Client: The target is a bacterial PIN domain-containing protein: MVDAGPLVALMNKSDQWHGWAAPTIRALGETLHTTEAMLAEVCHHLRLHRAAIGGLLAAIETGVLCMHPVFPVRVSRVRELMGKYGRMDLADATLVVLSEQYPRAKLITTDETDFKVYRRRDGSPVPAIMPQA

The starting nanobody is: QVQLVESGGGVVQAGGSLRLSCAASGSISNILVMAWYRQAPGNVRRLVAAIHIRLDLTNYEDSVRGRFTISRDNAENTVSLQMNSLKPEDTAIYYCNVITLSGGGFPTERSWGQGTQVTVSS

A model of the two together, with the target as the first chain:
């Protein structure tokens, strides 16, 4: 699974996290997985970089970036999470939901502060890969 | 525009191997994805494997995963498909494809090779 930070970093060589994100994701050697809500956040962050958005859309078209549906089926769980965590935005909620569906999958994120707080329905944290402080 | 030259197709016995190659030329700095598609008789063209240039990641159709390997050579702008443990159902015309940024960087466009026949006899 992938958060907005690493995706933005991959598509923008000038991003502070590019040097971490590129080798980290390459070492996994697998397709990336995310949600449409998270894609919308990535595209907003890249709104002045239309070539990068084109690259993400090509990744989706060829299955290199795999999109997972959350709505409408999981909307009740998203509502619970956002009600419980005041700082949680919609995109973060969809990744927690995705982690519940794929419990062994690891989330690639630059947002250690938030994701170490969030808990899945069973009380466990989302498994994560983060930059070293 | 990107021009694509394919090679490596042929006839092979089941269980055998082939290596397809596709050399890209022209406006190659705008390539986002290099891929192989195939079209069996009476069917639509379907993705076999793709490599995303920016992400440096690959994807494979399930039926070829573990048997086929896509790779690229940045210095020569070449994408290859190593096909091992070939089966009769792999018989198809294989097309090289690239996705490029058009004009202002969006929308994207595709360029296709002429295709190369792969025939796997049982």
């Amino acid at each position: 699974m992938v958060d907005a930070g690493p995706l933005v970093a991959l598509m923008n060589k000038s991003d502070q996290w590019h040097g971490w994100a590129a080798p980290t994701i390459r070492a996994l050697g697998e397709t990336l997985h995310t949600t449409e809500a998270m894609l919308a956040e990535v595209c907003h962050h890249l709104r002045l970089h239309r070539a990068a958005i084109g690259g993400l859309l090509a990744a989706i078209e060829t299955g290199v970036l795999c999109m997972h549906p959350v709505f409408p089926v999981r909307v009740s769980r998203v509502r619970e999470l956002m009600g419980k965590y005041g700082r949680m935005d919609l995109a973060d909620a969809t990744l927690v939901v995705l982690s519940e569906q794929y419990p062994r999958a690891k989330l690639i994120t630059t947002d250690e502060t938030d994701f170490k707080v969030y808990r899945r329905r069973d009380g466990s944290p989302v498994p994560a890969i983060m930059p070293q402080a | 525009q990107v021009q694509l030259v394919e090679s490596g197709g042929g006839v092979v016995q089941a269980g055998g191997s082939l290596r397809l190659s596709c050399a890209a030329s022209g406006s190659i700095s705008n390539i986002l994805v290099m891929a192989w598609y195939r079209q069996a008789p009476g069917n639509v063209r379907r993705l076999v494997a793709a490599i995303h240039i920016r992400l440096d990641l690959t994807n494979y159709e399930d039926s070829v995963r573990g048997r086929f390997t896509i790779s690229r050579d940045n210095a020569e702008n070449t994408v290859s498909l190593q096909m091992n443990s070939l089966k009769p159902e792999d018989t198809a015309i294989y097309y090289c494809n690239v996705i490029t940024l058009s004009g202002g960087g969006f929308p994207t466009e595709r360029s296709w090779g002429q295709g190369t026949q792969v025939t796997v006899s049982s």

Consultant: Every structure and binding outcome here is a prediction, and nothing is measured.

Client: Numbering each chain sequentially, what does tryptophan in place of the binder's Leu57, in CDR2, do?

Consultant: It brings a large predicted loss. Leucine nestles among the target's Ile25, Gly29, Leu32 and Val64. With tryptophan the binder has no reliable placement, perhaps because the rigid double ring is too big for this pocket.

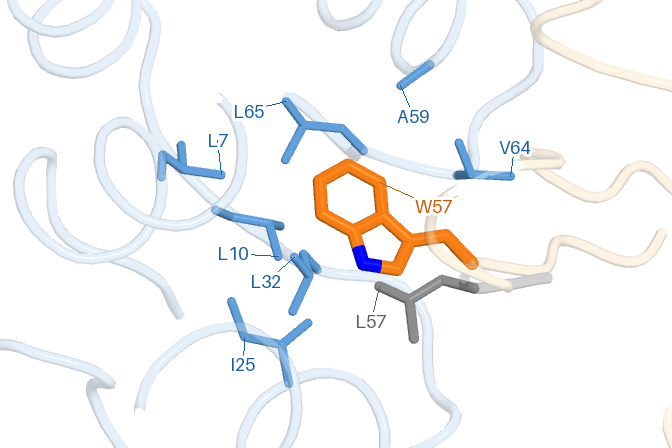
Tryptophan (orange) in place of binder Leu57 (gray), with target residues including Ile25, Leu32 and Val64 in blue. These views use one predicted model apiece and draw its polar contacts as dashes; only those that persist from model to model count as bonds in the text.

Client: What about glutamate in place of Ile99 and leucine in place of Phe106, in CDR3?

Consultant: Predicted affinity decreases. Ile99 rests on target Ala58, whereas glutamate puts its negative charge near target Glu61. Phe106 lies against the target's Arg50 and Leu57, which leucine only grazes. Repulsion, looser packing or both could be responsible.

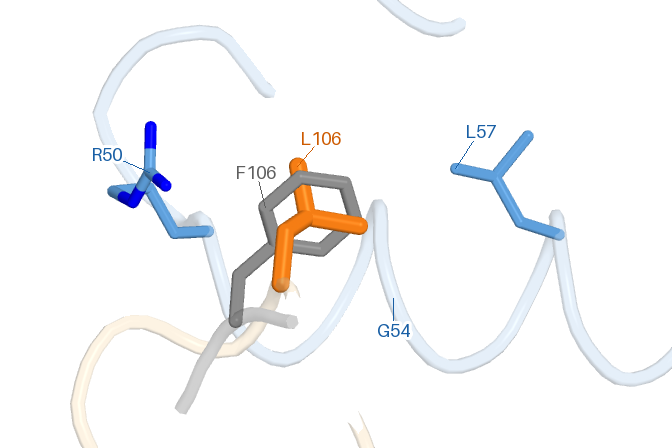
Leucine in place of Phe106, with target Arg50, Gly54 and Leu57.

Client: And arginine in place of Leu57 with histidine in place of Asn59, in CDR2?

Consultant: The predicted effect is strongly negative. Asn59 normally touches target Thr31, Gly63 and Val64 and hydrogen-bonds to the backbone of Thr62. The variant gives no trustworthy complex, and the two substitutions' effects cannot be separated.

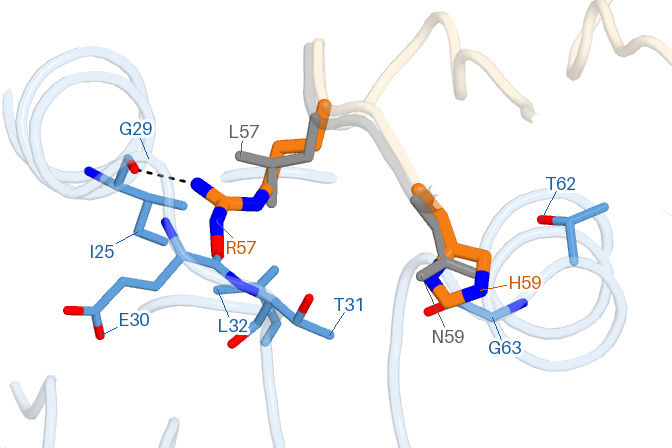
Arginine and histidine in place of Leu57 and Asn59, with target Ile25, Thr31 and Thr62.

Client: How does valine in place of Arg54, in CDR2, fare?

Consultant: It gives a predicted gain and enters the parent sequence, the design that each step builds on. Arginine hardly reaches target Met11, while valine packs against it. A compact hydrophobic group probably suits methionine better than a long charged one.

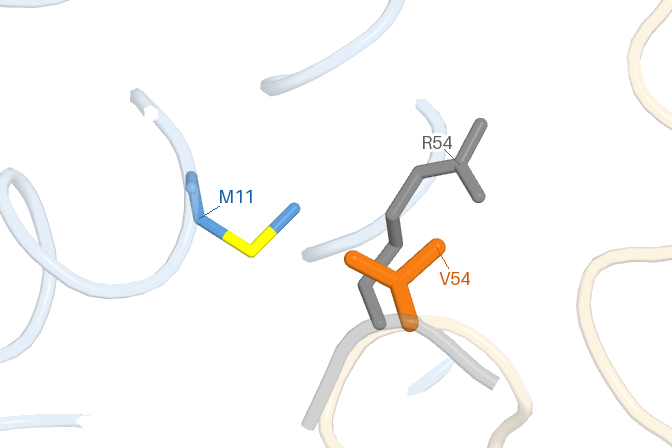
Valine in place of Arg54, with target Met11.

Client: Suppose CDR2 takes asparagine in place of Ala50, lysine in place of Leu57 and histidine in place of Asn59.

Consultant: That is predicted to weaken binding greatly. Asparagine adds hydrogen bonds to target Thr62, and lysine to the target backbone at Ile25, Leu28 and Gly29. However, histidine lacks Asn59's bond to Thr62, and binder Val33 leaves target Ala58. New hydrogen bonds apparently need not compensate for a disturbed fit.

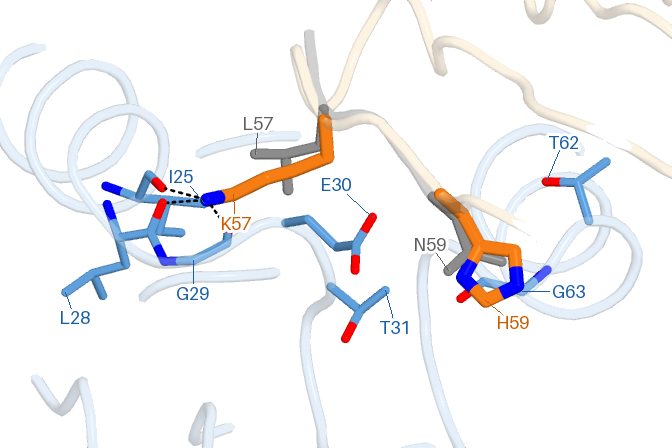
Lysine and histidine in place of Leu57 and Asn59, with target Ile25, Gly29 and Thr62.

Client: What happens with glutamine in place of Leu101, in CDR3?

Consultant: Predicted affinity is about the same, so leucine stays. Both touch target Ala51, and glutamine also hydrogen-bonds to its backbone. That bond may only repay the cost of taking the amide out of water.

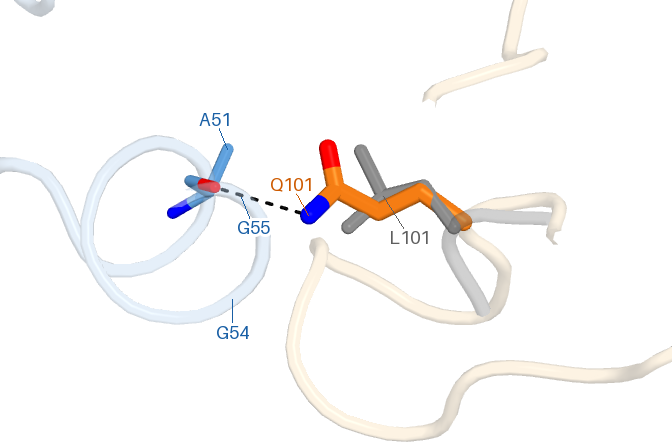
Glutamine in place of Leu101, with target Ala51, Gly54 and Gly55.

Client: And tyrosine in place of Phe106?

Consultant: The predicted effect is neutral, leaving the parent sequence unchanged. Either ring lies against the target's Arg50, Ile53 and Leu57, and the hydroxyl adds no evident interaction.

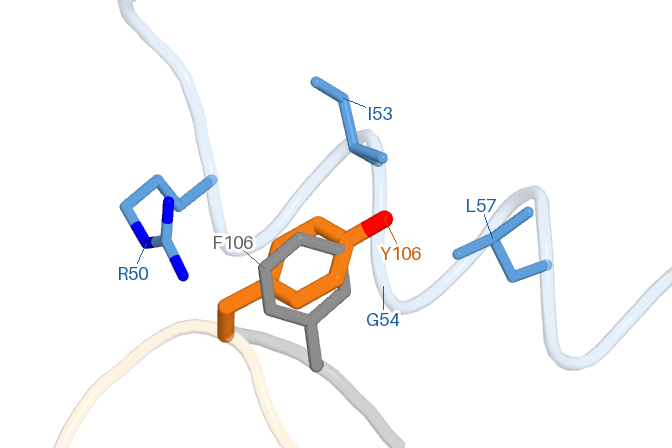
Tyrosine in place of Phe106, with target Arg50, Ile53 and Leu57.

Client: What does aspartate in place of Asn59 do?

Consultant: Predicted affinity decreases sharply, and the binder's position becomes uncertain. Aspartate has nearly asparagine's shape, but is charged and lacks its hydrogen-bond donor. It probably cannot keep the bond to the target's Thr62 backbone.

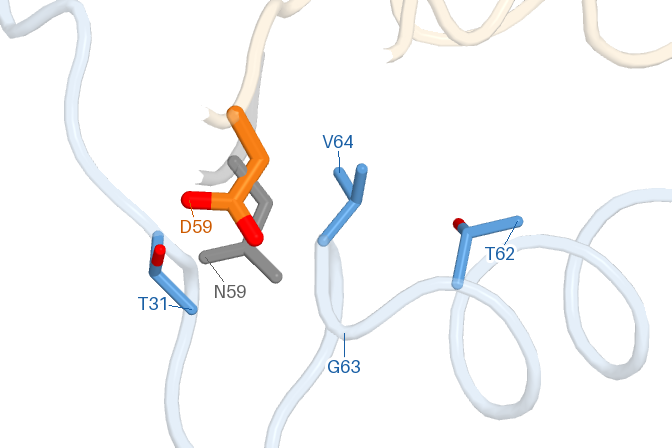
Aspartate in place of Asn59, with target Thr31, Thr62, Gly63 and Val64.

Client: How about glutamine in place of Asp56, in CDR2, and serine in place of Arg110, in CDR3?

Consultant: Little change in binding is predicted, and neither is kept. Salt bridges to target Arg26 and Glu61 both vanish, though glutamine still touches Arg26 and binder Val54 gains a backbone hydrogen bond to it. The bridges seem dispensable, perhaps because water competes for those charges.

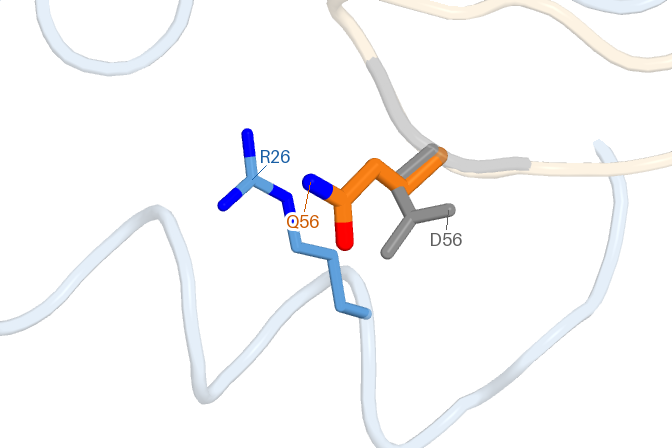
Glutamine in place of Asp56, with target Arg26.

Client: And valine in place of His52, in CDR2, with phenylalanine in place of Ile99?

Consultant: This step is a large predicted loss. Valine still meets target Ala59 and Val64 but cannot make histidine's hydrogen bond to the Gly55 backbone. Phenylalanine presses more closely on target Ala58, Glu61 and Thr62, while binder Val33 loses Thr62. The missing bond or crowding by the ring could explain it.

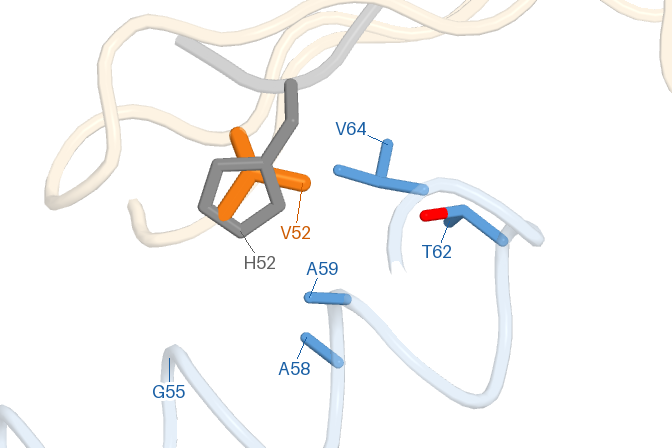
Valine in place of His52, with target Gly55, Ala59 and Val64.

Client: What of glycine in place of Asn59, with glutamine in place of CDR3's Gly104?

Consultant: The pair is predicted to weaken binding severely, with no dependable arrangement of the complex. Gly104 only brushes target Arg50, whereas Asn59 makes a hydrogen bond and close contacts. Removing that side chain is the likelier cause, though this step does not isolate it.

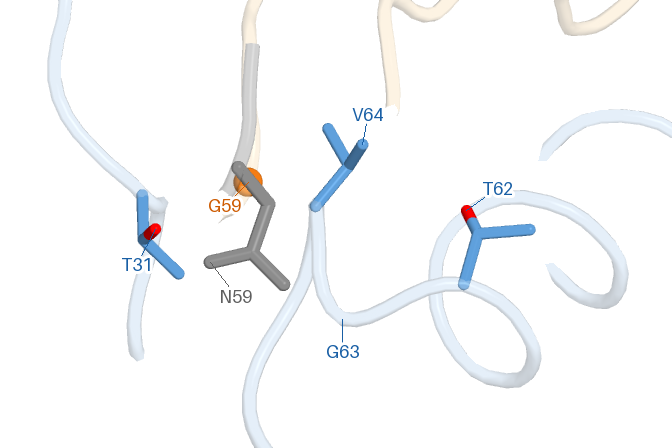
Glycine in place of Asn59, with target Thr31, Thr62, Gly63 and Val64.

Client: Suppose CDR3 takes glutamine in place of Leu101, tyrosine in place of Phe106 and asparagine in place of Pro107.

Consultant: Predicted affinity increases, and all three join the parent sequence. The contacts do not explain why: glutamine retains target Ala51, tyrosine retains target Arg50 and Ile53 but loses Leu57, and neither residue at 107 steadily touches the target. Since the first two are neutral individually, replacing proline may help the loop settle, alone or in combination with them.

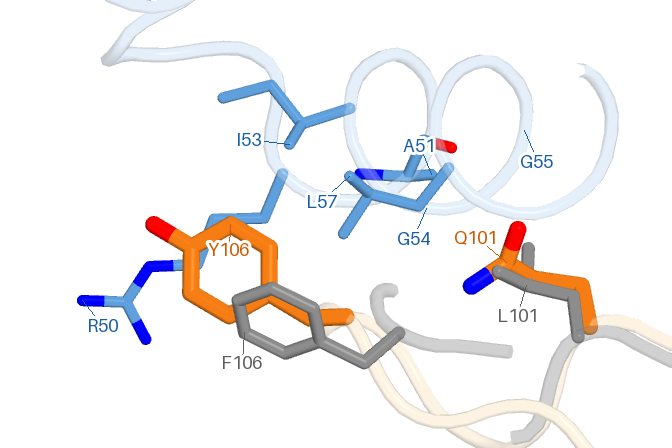
Glutamine and tyrosine in place of Leu101 and Phe106, with target Arg50, Ala51 and Ile53.

Client: What about lysine in place of Leu57 by itself?

Consultant: Predicted affinity holds level, and leucine remains. Lysine still packs against target Ile25 and Leu32, gives up Val64, and hydrogen-bonds to the backbone at Ile25, Arg26, Leu28 and Gly29. Its flexible chain plausibly stands in for leucine while its charged tip finds partners. This points to its companion substitutions in the earlier loss, although the parent sequence differs.

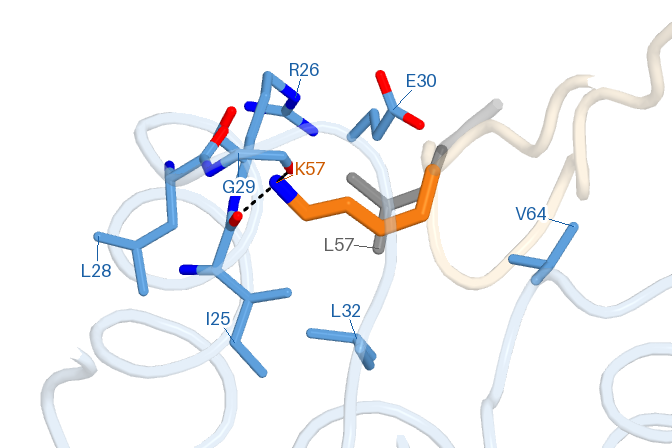
Lysine in place of binder Leu57, with target Ile25, Arg26, Leu28 and Gly29.

Client: And methionine in place of Leu55 with serine in place of Thr58, in CDR2?

Consultant: The predicted effect is positive, and both are carried forward. Methionine keeps leucine's contacts with target Leu10 and Met11 and extends to the target's Leu32 and Ala59. Serine, like threonine, only skims target Thr31 and Val64, while binder Val54 gains a backbone hydrogen bond to target Arg26. Fuller hydrophobic packing is a plausible cause, but serine may contribute.

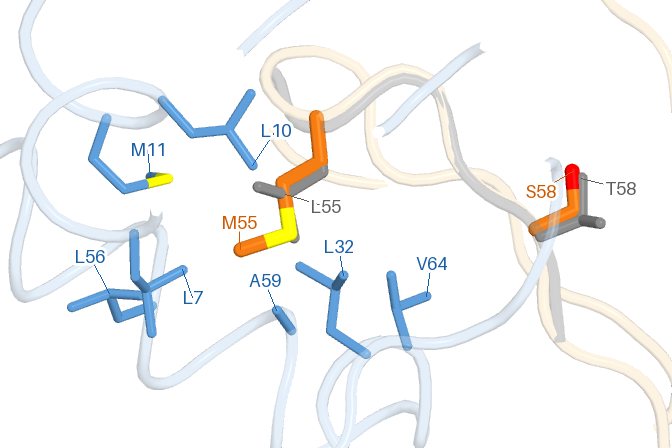
Methionine and serine in place of Leu55 and Thr58, with target Leu10, Met11, Leu32 and Ala59.

Client: How does glutamate in place of Asn59 fare?

Consultant: A large predicted loss follows. Glutamate still touches target Gly63 and Val64, but hydrogen-bonds to Thr31 instead of the Thr62 backbone. That again suggests a need for asparagine's particular reach and donor group.

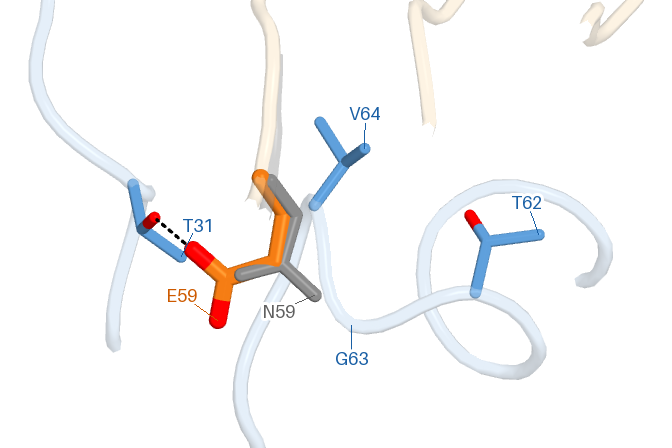
Glutamate in place of Asn59, with target Thr31, Thr62, Gly63 and Val64.

Client: What about phenylalanine in place of Leu57 and isoleucine in place of Tyr106?

Consultant: They are predicted to weaken binding. Phenylalanine spreads onto target Arg26, Glu30 and Thr31, but binder Val54 loses its bond to Arg26 and binder Asn59 its contact with Thr31. Isoleucine trades target Arg50 for target Leu57. Crowding in CDR2 or the missing ring in CDR3 may be the cost.

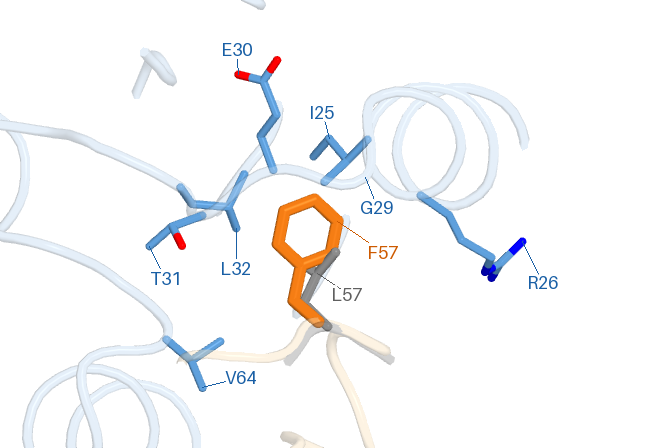
Phenylalanine in place of binder Leu57, with target Ile25, Arg26, Glu30 and Thr31.

Client: And methionine in place of Val54, with tyrosine in place of Gly105 and histidine in place of Tyr106 in CDR3?

Consultant: The predicted effect is negative. Methionine preserves valine's contacts, and Tyr105 hydrogen-bonds to target Arg50 and packs against it and Ile53. His106, however, loses Ile53 and scarcely meets Arg50. Poorer packing at 106 may outweigh the additions, though any of the three could matter.

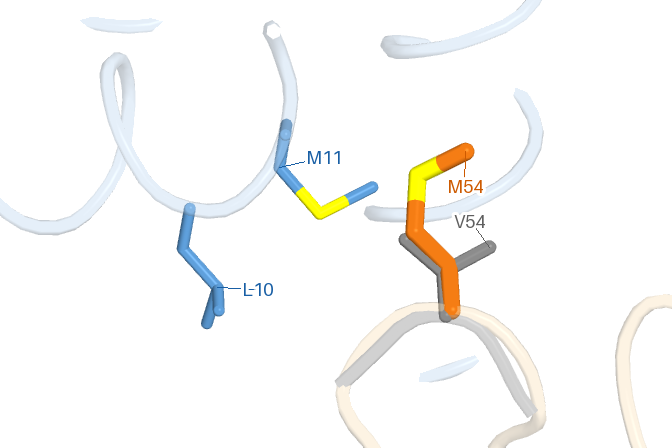
Methionine in place of Val54, with target Leu10 and Met11.

Client: Which design comes out best overall?

Consultant: The one carrying Val54, Met55, Ser58, Gln101, Tyr106 and Asn107, with a confidently modelled interface and a large predicted gain over the start: QVQLVESGGGVVQAGGSLRLSCAASGSISNILVMAWYRQAPGNVRRLVAAIHIVMDLSNYEDSVRGRFTISRDNAENTVSLQMNSLKPEDTAIYYCNVITQSGGGYNTERSWGQGTQVTVSS

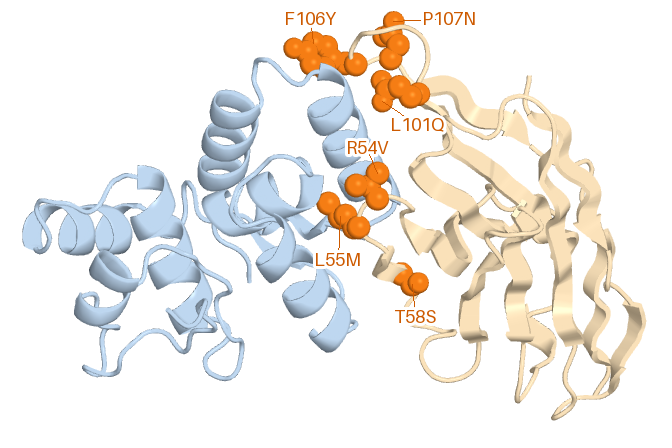
The final complex, with the target pale blue, the binder pale orange and side chains that differ from the start as orange spheres.

Client: So what does this target want from a binder?

Consultant: The predictions favor an interface centered on CDR2. They favor Asn59 for its hydrogen bond to the target's Thr62 backbone, and probably His52 for its bond to Gly55. Hydrophobic Val54 and Met55 suit the patch around target Met11, and binder position 57 takes leucine or a flexible lysine. In CDR3, phenylalanine or tyrosine at 106 covers target Arg50 and Ile53, while the salt bridges from binder positions 56 and 110 appear optional.

They disfavor replacing Asn59, most clearly with an acid, and putting tryptophan at 57. On the less certain evidence of combined substitutions, they also disfavor arginine or phenylalanine at 57, glutamate or phenylalanine at 99, and smaller side chains at 106.